Researcher: The target is a pentatricopeptide repeat-containing protein from Bdelloidea: MKLLNVNKQFKKTLELFDKYTKNNTKTFSSYIITQALKACTHLGDLERGKTIHRHLISSSTKNDLYVTTSLIHLYMQCHDMASAELLFDTTTKKNVTVYGAMMKGYIKK

The starting binder is this nanobody: EVQLVESGGGVVQPGGSLRLSCVASRIIEDSFFDAWYRQTPGNQRDWLATIIFDRERIYADSVKGRFTVSRDNAKNTVYLQMNSLRPEDTALYYCRDGSYGYWGQGTLVTVSS

Here is the predicted structure of the unmutated complex.
């Protein structure tokens, strides 16, 4: 998935994610989730990103700060500033990457 | 543009309870985040509580155990149940929805003996 995103093959990344989801009923790692969210971000696919986020709520990865950072990038890139700000405010432990994602989104404004 | 309208504020004695309501000016098709904030004069808005996808509820430490956020999808309404109110809870209370990024005028809660 990372190599596909590095080569800007974002649709193929999501196709691989779909195959992995269909053939595997176990919880996904934060790495797999962040690669799928990065592909959604570059494609501007907010609705797909929201679907991934909704499924995260019942997952052990919901509090992973790399996942949170990827979600903020998604919401900001797709012009959903309110969702990005709400997610940031709701995140009780923040690191430099979470703050960086918010600032990057505001600068591109 | 959709606007959020807060209501249910008022004057209450310490230890009392209030339930705040937040209604969108029109139907919100897909609301992912609903949150409550409060603000005292001269200070920034403080985040209090969030309900995510109508399932997960997250609270600031200052209100955990006393406040409860909930959503009634049939009424397109978000609630903040505030119990065991204290004078320091006196503030202007705002809701915010992830579909719309603007703030309303808020609803005033005054807790005084």
């Amino acid at each position: 998935m990372k190599l596909l995103n590095v080569n800007k093959q974002f649709k193929k990344t999501l196709e691989l994610f779909d195959k992995y989801t269909k053939n595997n009923t176990k919880t996904f790692s934060s790495y797999i989730i962040t690669q799928a969210l990065k592909a959604c971000t570059h494609l501007g696919d907010l609705e797909r990103g929201k679907t991934i986020h909704r499924h995260l709520i019942s997952s052990s990865t919901k509090n992973d700060l790399y996942v949170t950072t990827s979600l903020i990038h998604l919401y900001m890139q797709c012009h959903d500033m309110a969702s990005a700000e709400l997610l940031f405010d709701t995140t009780t432990k923040k690191n430099v990457t979470v703050y960086g994602a918010m600032m990057k989104g505001y600068i591109k404004k | 543009e959709v606007q959020l309208v807060e209501s249910g504020g008022g004057v209450v004695q310490p230890g009392g309870s209030l339930r705040l309501s937040c209604v969108a000016s029109r139907i919100i098709e897909d609301s992912f985040f609903d949150a409550w904030y409060r603000q005292t004069p001269g200070n920034q808005r403080d985040w209090l509580a969030t309900i995510i996808f109508d399932r997960e509820r997250i609270y600031a430490d200052s209100v955990k155990g006393r406040f409860t956020v909930s959503r009634d999808n049939a009424k397109n309404t978000v609630y903040l149940q505030m119990n065991s109110l204290r004078p320091e809870d006196t503030a202007l209370y705002y809701c915010r929805d992830g579909s719309y990024g603007y703030w309303g005028q808020g609803t005033l809660v005054t807790v005084s003996s």

Modeller: All structures and binding effects here come from computed models of the complex, not from measurements.

Researcher: The binder's Phe33, in CDR1, rests against target His53, Tyr75, Ser83 and Leu86, while its Asp97, in CDR3, grazes target Ala82 and Leu86. Is F33M/D97F a good or bad idea for binding?

Modeller: A good idea: predicted affinity rises, and this variant becomes the reference, the design we build on and compare against. Met33 trades target Tyr75 for Leu87, Phe97 brushes target Leu86, and binder Ala35 also meets that leucine. A better hydrophobic fit is plausible, though neither replacement can be credited alone.

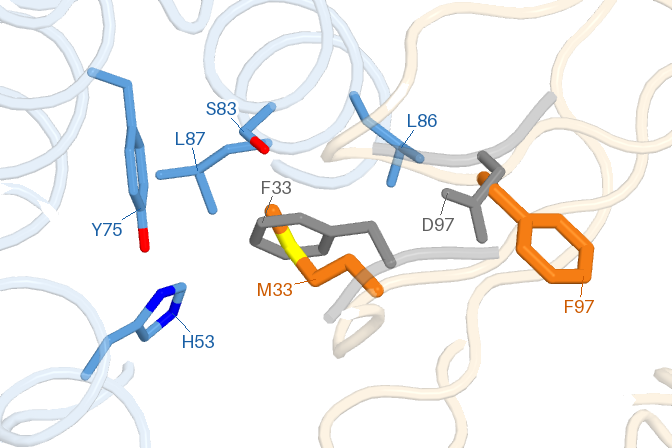
F33M/D97F, with old side chains gray, new ones orange, and target His53, Tyr75, Ser83, Leu86 and Leu87 blue. Dashes in these pictures mark polar contacts in a single prediction; the text goes by what most predictions agree on, which may be fewer bonds.

Researcher: In CDR2, Arg55 lightly touches target Arg54 and Ile57. Is R55E a gain, a loss or neutral?

Modeller: Neutral, as predicted binding goes, so the reference stays. Glu55 forms a salt bridge with target Arg54, which may only repay the cost of shedding water.

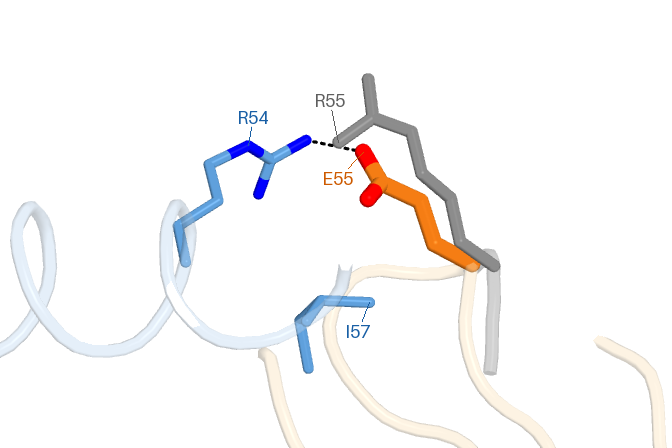
R55E beside target Arg54 and Ile57.

Researcher: CDR1's Phe32 lies against target Lys50 and Tyr75, and CDR2's Phe53 against target His53, Arg54 and Ile57. CDR3's Gly101 grazes target Ala82. Does F32T/F53N/G101R diminish binding?

Modeller: Yes, greatly, in the prediction. Thr32 and Asn53 contact only target Arg54. Arg101 meets target Ala82 and pairs with target Glu85, which loses its salt bridge to binder Arg96. Removing two rings probably sacrifices buried surface, while the new bridge merely replaces an old one.

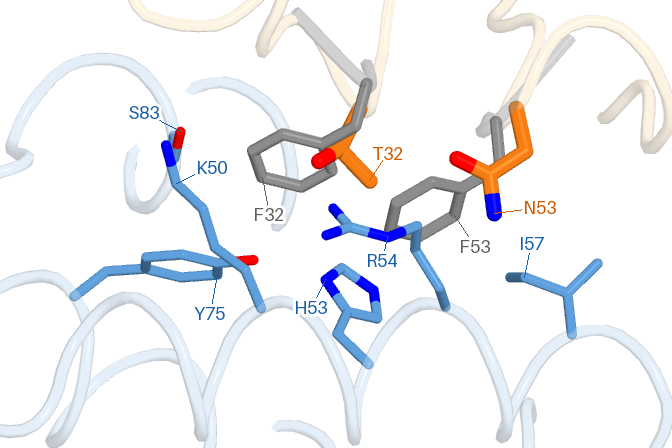
F32T/F53N with target Lys50, His53, Arg54, Ile57 and Tyr75.

Researcher: Thr50 and Ile58 in CDR2 both touch target Thr90, Thr50 with a hydrogen bond. Is T50F/I58F a good or bad idea?

Modeller: A bad idea; predicted binding drops sharply. The nanobody cannot be placed reliably, so there are no contacts to interpret. Two rings may be too bulky here, and phenylalanine lacks the hydrogen-bonding hydroxyl.

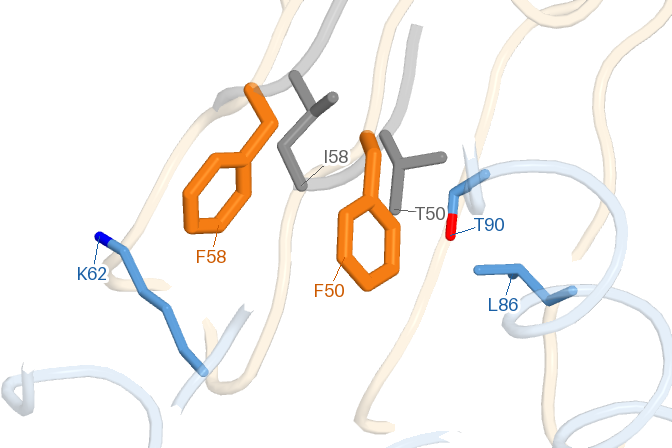
T50F/I58F near target Lys62, Leu86 and Thr90.

Researcher: Binder Phe32 contacts target Lys50 and Tyr75. In CDR3, Phe97 skims target Leu86, and Ser99 hydrogen-bonds to target Lys50 and, through backbone, Ser83. How would you label F32L/F97Y/S99R?

Modeller: A predicted loss. Leu32 touches target Lys50 and His53, and Tyr97 remains marginal. Arg99 gives up the hydrogen bonds and puts positive charge near target Lys50, where repulsion may contribute.

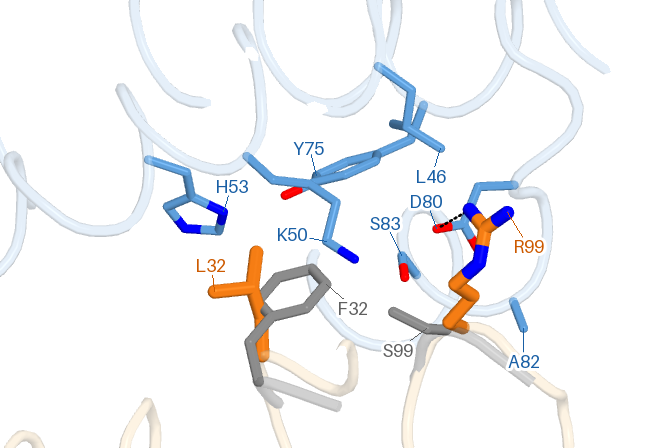
F32L/S99R among target Lys50, His53, Tyr75, Asp80 and Ser83.

Researcher: Binder Met33 nestles against target His53, Ser83, Leu86 and Leu87. In CDR2, Ile52 meets target Ile57, and Glu56 forms a salt bridge with target Lys62. Is binding diminished in M33V/I52V/E56Y?

Modeller: Yes, it is predicted to weaken. Val33 reaches only target Leu86, Val52 just grazes target His53 and Ile57, and framework Trp47 loses target Thr92. Tyr56 lies against target Ile57 and Lys62 and hydrogen-bonds to Asn63, but the shorter valines probably leave the interface underfilled.

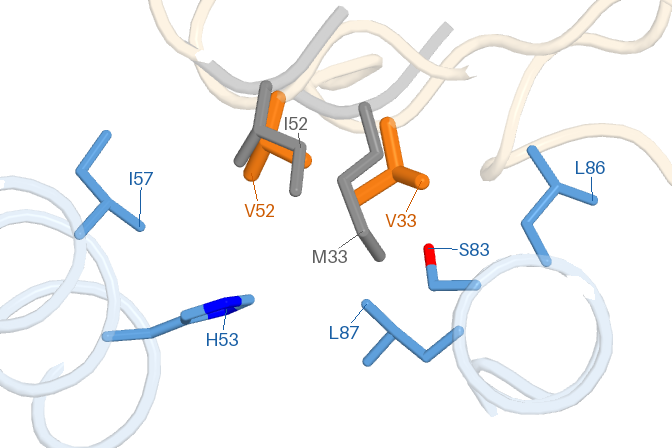
M33V/I52V with target His53, Ile57, Ser83, Leu86 and Leu87.

Researcher: CDR1's Asp34 brushes target Leu86, CDR3's Tyr100 brushes target Ala82, and binder Glu56 pairs with target Lys62. Good idea or bad: D34F/E56A/Y100D?

Modeller: Neither, really; predicted binding holds steady. Phe34 makes no lasting contact, Asp100 stays peripheral, and Ala56 touches target Ile57. Elsewhere in the binder, Ser99 gains a backbone hydrogen bond to target Asp80, Asp30 escapes the like charge of target Glu47, and Met33 loses target Leu87. The salt bridge seems either dispensable or compensated.

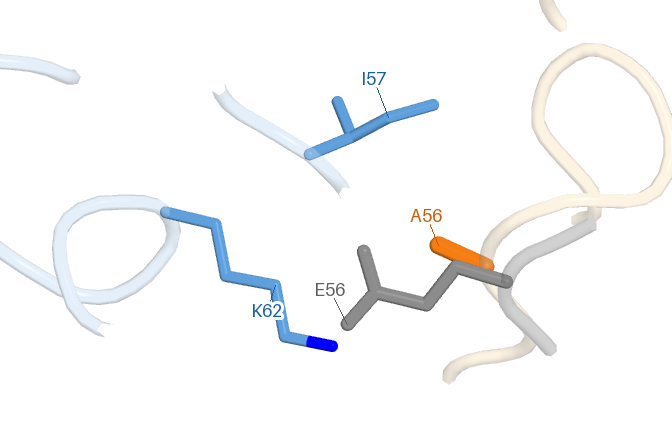
E56A beside target Ile57 and Lys62.

Researcher: Binder Phe32 sits against target Lys50 and Tyr75. Is F32P a gain, a loss or neutral?

Modeller: A predicted gain, and the new reference. Pro32 keeps both partners. Binder Ser99 adds a backbone hydrogen bond to target Asp80, and framework Tyr37 takes over from Ala35 against target Leu86. Proline restricts the backbone, so it may hold CDR1 in a suitable shape.

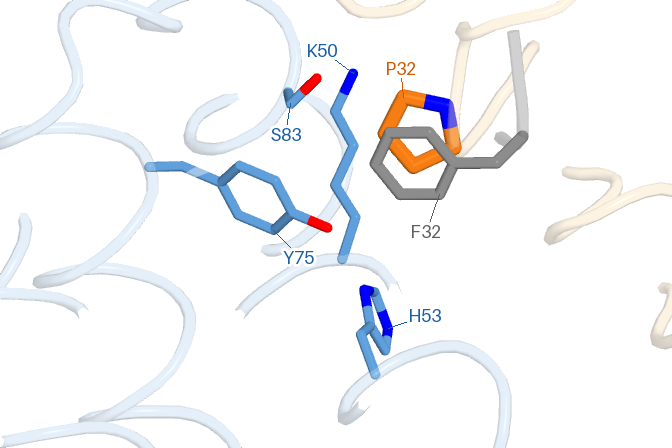
F32P with target Lys50, His53, Tyr75 and Ser83.

Researcher: Binder Phe53 now touches target Lys50, His53, Arg54 and Ile57. Ser99 hydrogen-bonds to target Asp80 and Ser83, and Gly101 skims target Ala82. Does F53Q/S99D/G101W diminish binding?

Modeller: Yes, severely in the prediction, with no dependable placement to explain why. Losing the ring at binder position 53, putting an acid near target Asp80 and adding a bulky tryptophan could each contribute.

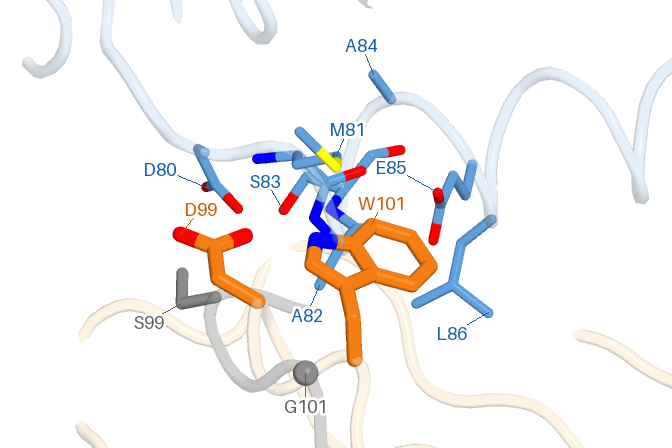
S99D/G101W laid onto the reference's pose, near target Asp80, Ala82, Ser83, Glu85 and Leu86.

Researcher: Binder Glu56 touches target Ile57 and pairs with Lys62, while binder Gly101 grazes target Ala82. Is E56L/G101A a good or bad idea?

Modeller: Neither; expected affinity is about the same. Leu56 touches both partners without the salt bridge, Ala101 has no stable contact, and binder Arg55 hydrogen-bonds to the backbone of target Arg54. Nonpolar contact may substitute for the charge pair.

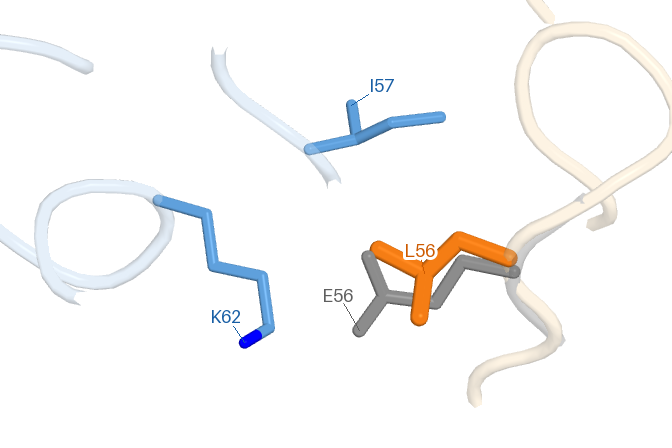
E56L beside target Ile57 and Lys62.

Researcher: Binder Ser99 hydrogen-bonds to target Asp80 and Ser83. What label does S99N get?

Modeller: Neutral, by prediction. Asn99 retains the backbone bonds to both, while its other hydrogen bond moves from target Asp80 to Lys50, apparently an even exchange. Binder Arg55 also comes near the like charge of target Arg54.

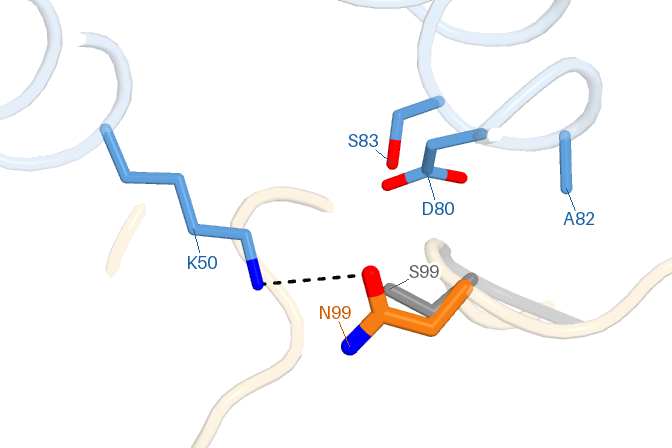
S99N with target Lys50, Asp80, Ala82 and Ser83.

Researcher: Binder Phe53 covers target Lys50, His53, Arg54 and Ile57, Ser99 bonds to target Asp80 and Ser83, and Tyr100 brushes target Ala82. Is binding diminished in F53Y/S99D/Y100N?

Modeller: Yes, modelled binding is diminished. Tyr53 keeps only target Arg54 and Ile57, and Asn100 remains marginal. Asp99 pairs with target Lys50 but sits near target Asp80, so repulsion and reduced packing may outweigh that bridge.

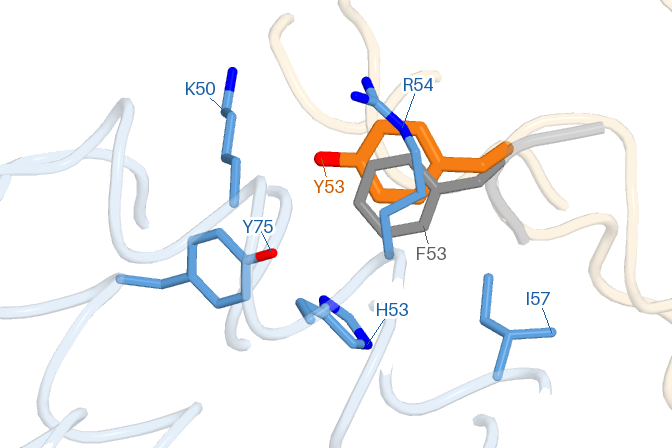
F53Y among target Lys50, His53, Arg54, Ile57 and Tyr75.

Researcher: In CDR2, Asp54 has no lasting contact and Ile58 rests on target Thr90. Binder Phe97 grazes target Ala82 and Leu86. Good idea or bad: D54G/I58V/F97W?

Modeller: Good; predicted affinity rises, and this becomes the reference. All three positions keep much the same contacts, so these do not explain the gain. Binder Asp30 acquires a salt bridge with target Lys50, perhaps through a loop adjustment that cannot be assigned to one replacement.

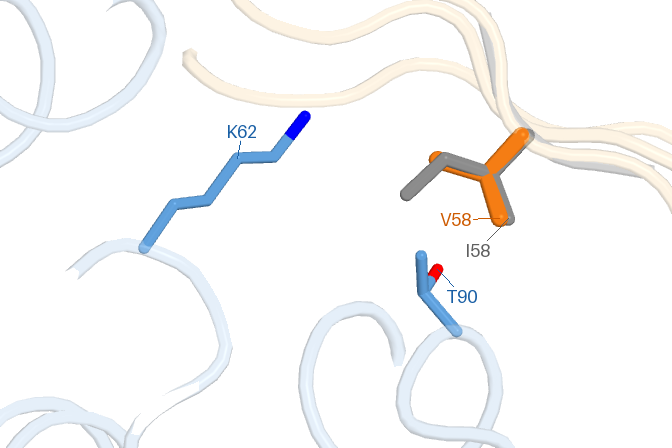
I58V near target Lys62 and Thr90.

Researcher: Binder Phe53 contacts target His53, Arg54 and Ile57. CDR3's Arg96 lies along target Ala82, Glu85 and Leu86, pairing with the glutamate. Is F53M/R96K a gain, a loss or neutral?

Modeller: A computed loss. Met53 keeps those neighbors and adds target Lys50, while Lys96 retains the salt bridge but packs less against target Glu85. The flat phenyl and guanidinium groups may fit better than flexible substitutes.

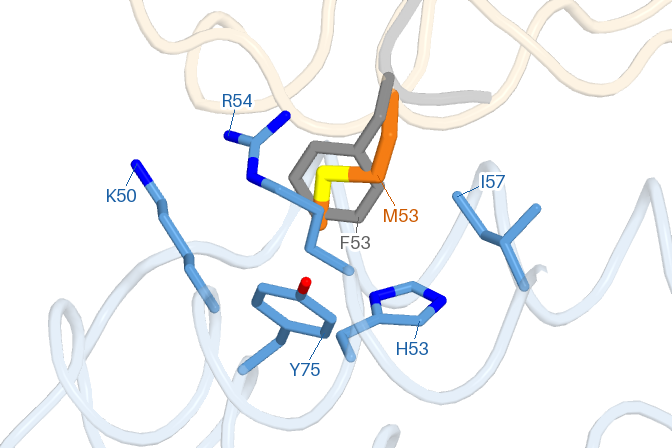
F53M with target Lys50, His53, Arg54, Ile57 and Tyr75.

Researcher: Binder Met33 touches target His53, Ser83, Leu86 and Leu87, and binder Phe53 touches target His53, Arg54 and Ile57. Does M33H/F53Y diminish binding?

Modeller: Yes, the predicted drop is large. Tyr53 keeps its neighbors, but His33 retains only the leucines. Target Lys50 loses binder Pro32 and Asp30, the latter pairing with target Arg54 instead. Although binder Ser99 adds a hydrogen bond to target Ser83, the more polar replacements may unsettle CDR1's fit.

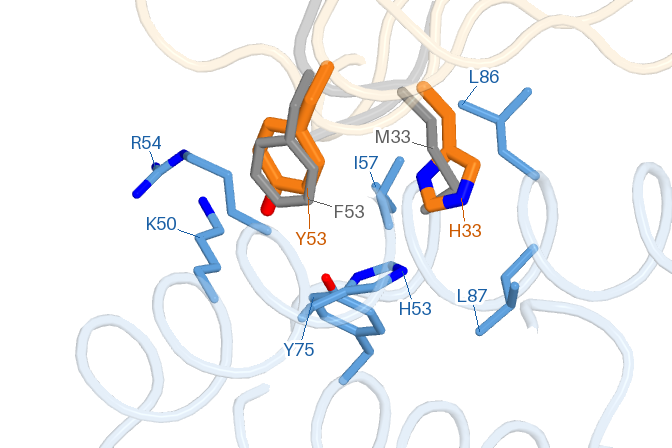
M33H/F53Y among target Lys50, His53, Arg54, Ile57, Leu86 and Leu87.

Researcher: Binder Glu56 meets target Ile57 and Lys62. In CDR3, Gly98 skims target Asp80, Ala82, Ser83 and Leu86, and Ser99 bonds to target Asp80 and Ser83. Is E56L/G98K/S99G a good or bad idea?

Modeller: Bad; predicted binding falls steeply, and no trustworthy pose emerges. Leu56 is tolerated in an earlier variant, so suspicion falls on CDR3, where lysine may crowd the surface and glycine may loosen the loop.

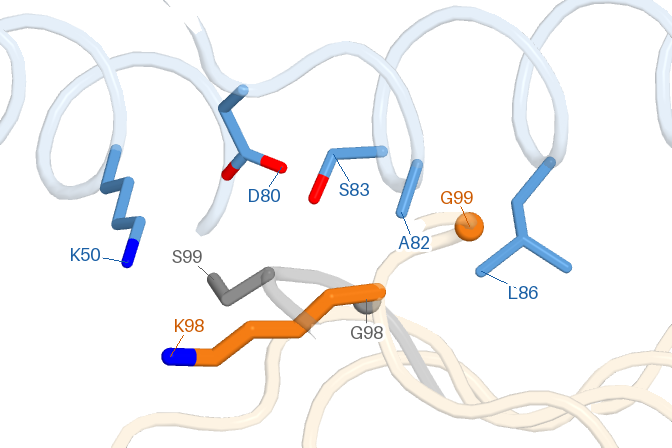
G98K/S99G laid onto the reference's pose, near target Lys50, Asp80, Ala82, Ser83 and Leu86.

Researcher: Binder Phe53 rests on target His53, Arg54 and Ile57, and binder Gly101 grazes target Ala82. How would you label F53I/G101D?

Modeller: A large predicted loss. Ile53 loses target His53, and Asp101 lies near target Glu85. Poorer packing and repulsion between the acids are both plausible causes.

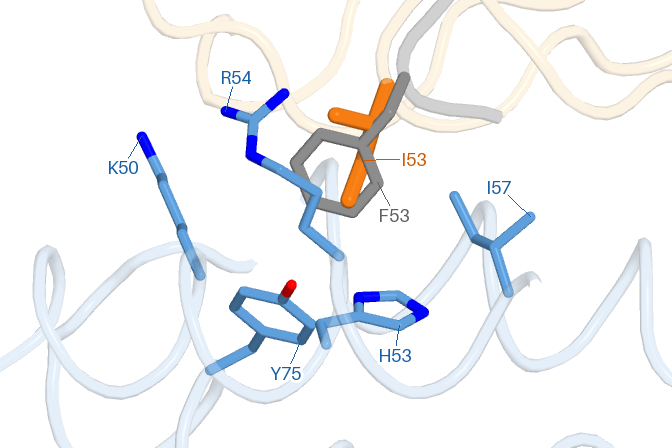
F53I with target Lys50, His53, Arg54, Ile57 and Tyr75.

Researcher: With binder Phe53 and Gly101 placed as before, and Trp97 brushing target Ala82 and Leu86, is binding diminished in F53Q/W97L/G101L?

Modeller: Yes, greatly, according to the prediction, and the pose is too uncertain to read. Losing Phe53 is a recurring suspect, though either leucine could also matter.

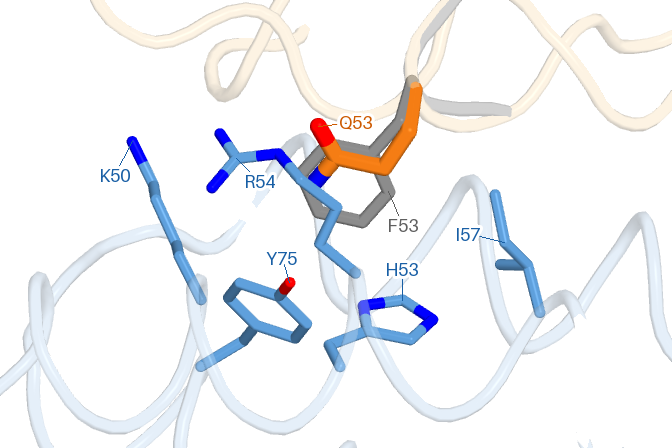
F53Q laid onto the reference's pose, near target Lys50, His53, Arg54, Ile57 and Tyr75.

Researcher: Binder Arg55 and Glu56 both lean on target Ile57, and Glu56 pairs with target Lys62. Good idea or bad: R55G/E56P?

Modeller: Bad; expected binding drops sharply. Gly55 makes no stable contact, Pro56 keeps only target Ile57, and binder Asp30 loses a backbone hydrogen bond to target Lys50. Other variants tolerate losing the salt bridge, so a distorted CDR2 backbone seems the likelier cause.

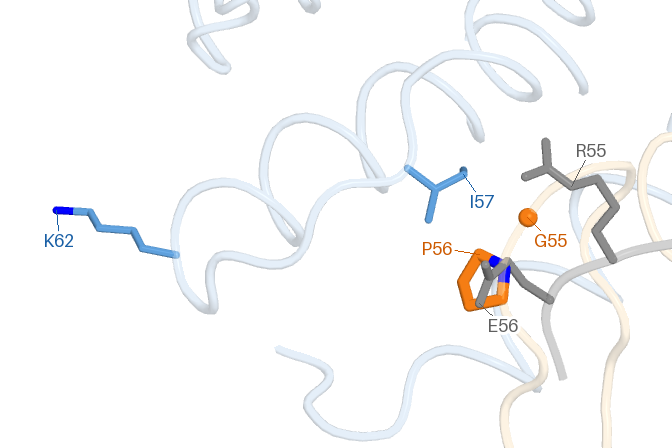
R55G/E56P beside target Ile57 and Lys62.

Researcher: Which design is best overall?

Modeller: The one carrying F32P/F33M/D54G/I58V/D97W relative to the start: EVQLVESGGGVVQPGGSLRLSCVASRIIEDSPMDAWYRQTPGNQRDWLATIIFGRERVYADSVKGRFTVSRDNAKNTVYLQMNSLRPEDTALYYCRWGSYGYWGQGTLVTVSS

It is predicted to bind far better than the starting nanobody, with moderate confidence in the modelled interface.

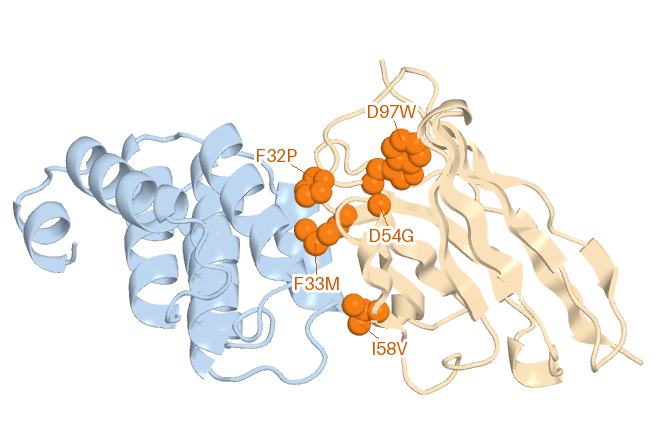
The final complex, with the target pale blue, the binder pale orange and side chains that differ from the start as orange spheres.

Researcher: What does this target want from a binder?

Modeller: The predictions favor nonpolar side chains against its helices: a long, flexible Met33 reaching target His53, Leu86 and Leu87, a rigid Pro32 against target Lys50 and Tyr75, and Phe53 across target His53, Arg54 and Ile57. Only proline's benefit is isolated. Every variant replacing Phe53 fares worse, but each carries other replacements too.

Around these, the favored design pairs Asp30 with target Lys50 and Arg96 with target Glu85. A small, neutral, polar residue at binder position 99, serine or asparagine, keeps backbone bonds to target Asp80 and Ser83. Binder Tyr37 and Thr50 hydrogen-bond to target Asp89 and Thr90 respectively, with binder Trp47 and Val58 packed alongside. Val58 arrives together with Gly54 and Trp97, and their separate contributions are unknown.

The charges at binder positions 55 and 56 appear negotiable. Judging from combined replacements, the predictions disfavor glycine and proline together there, paired rings at 50 and 58, valine or histidine at 33, charge at 98 or 99, and large or charged side chains at 101.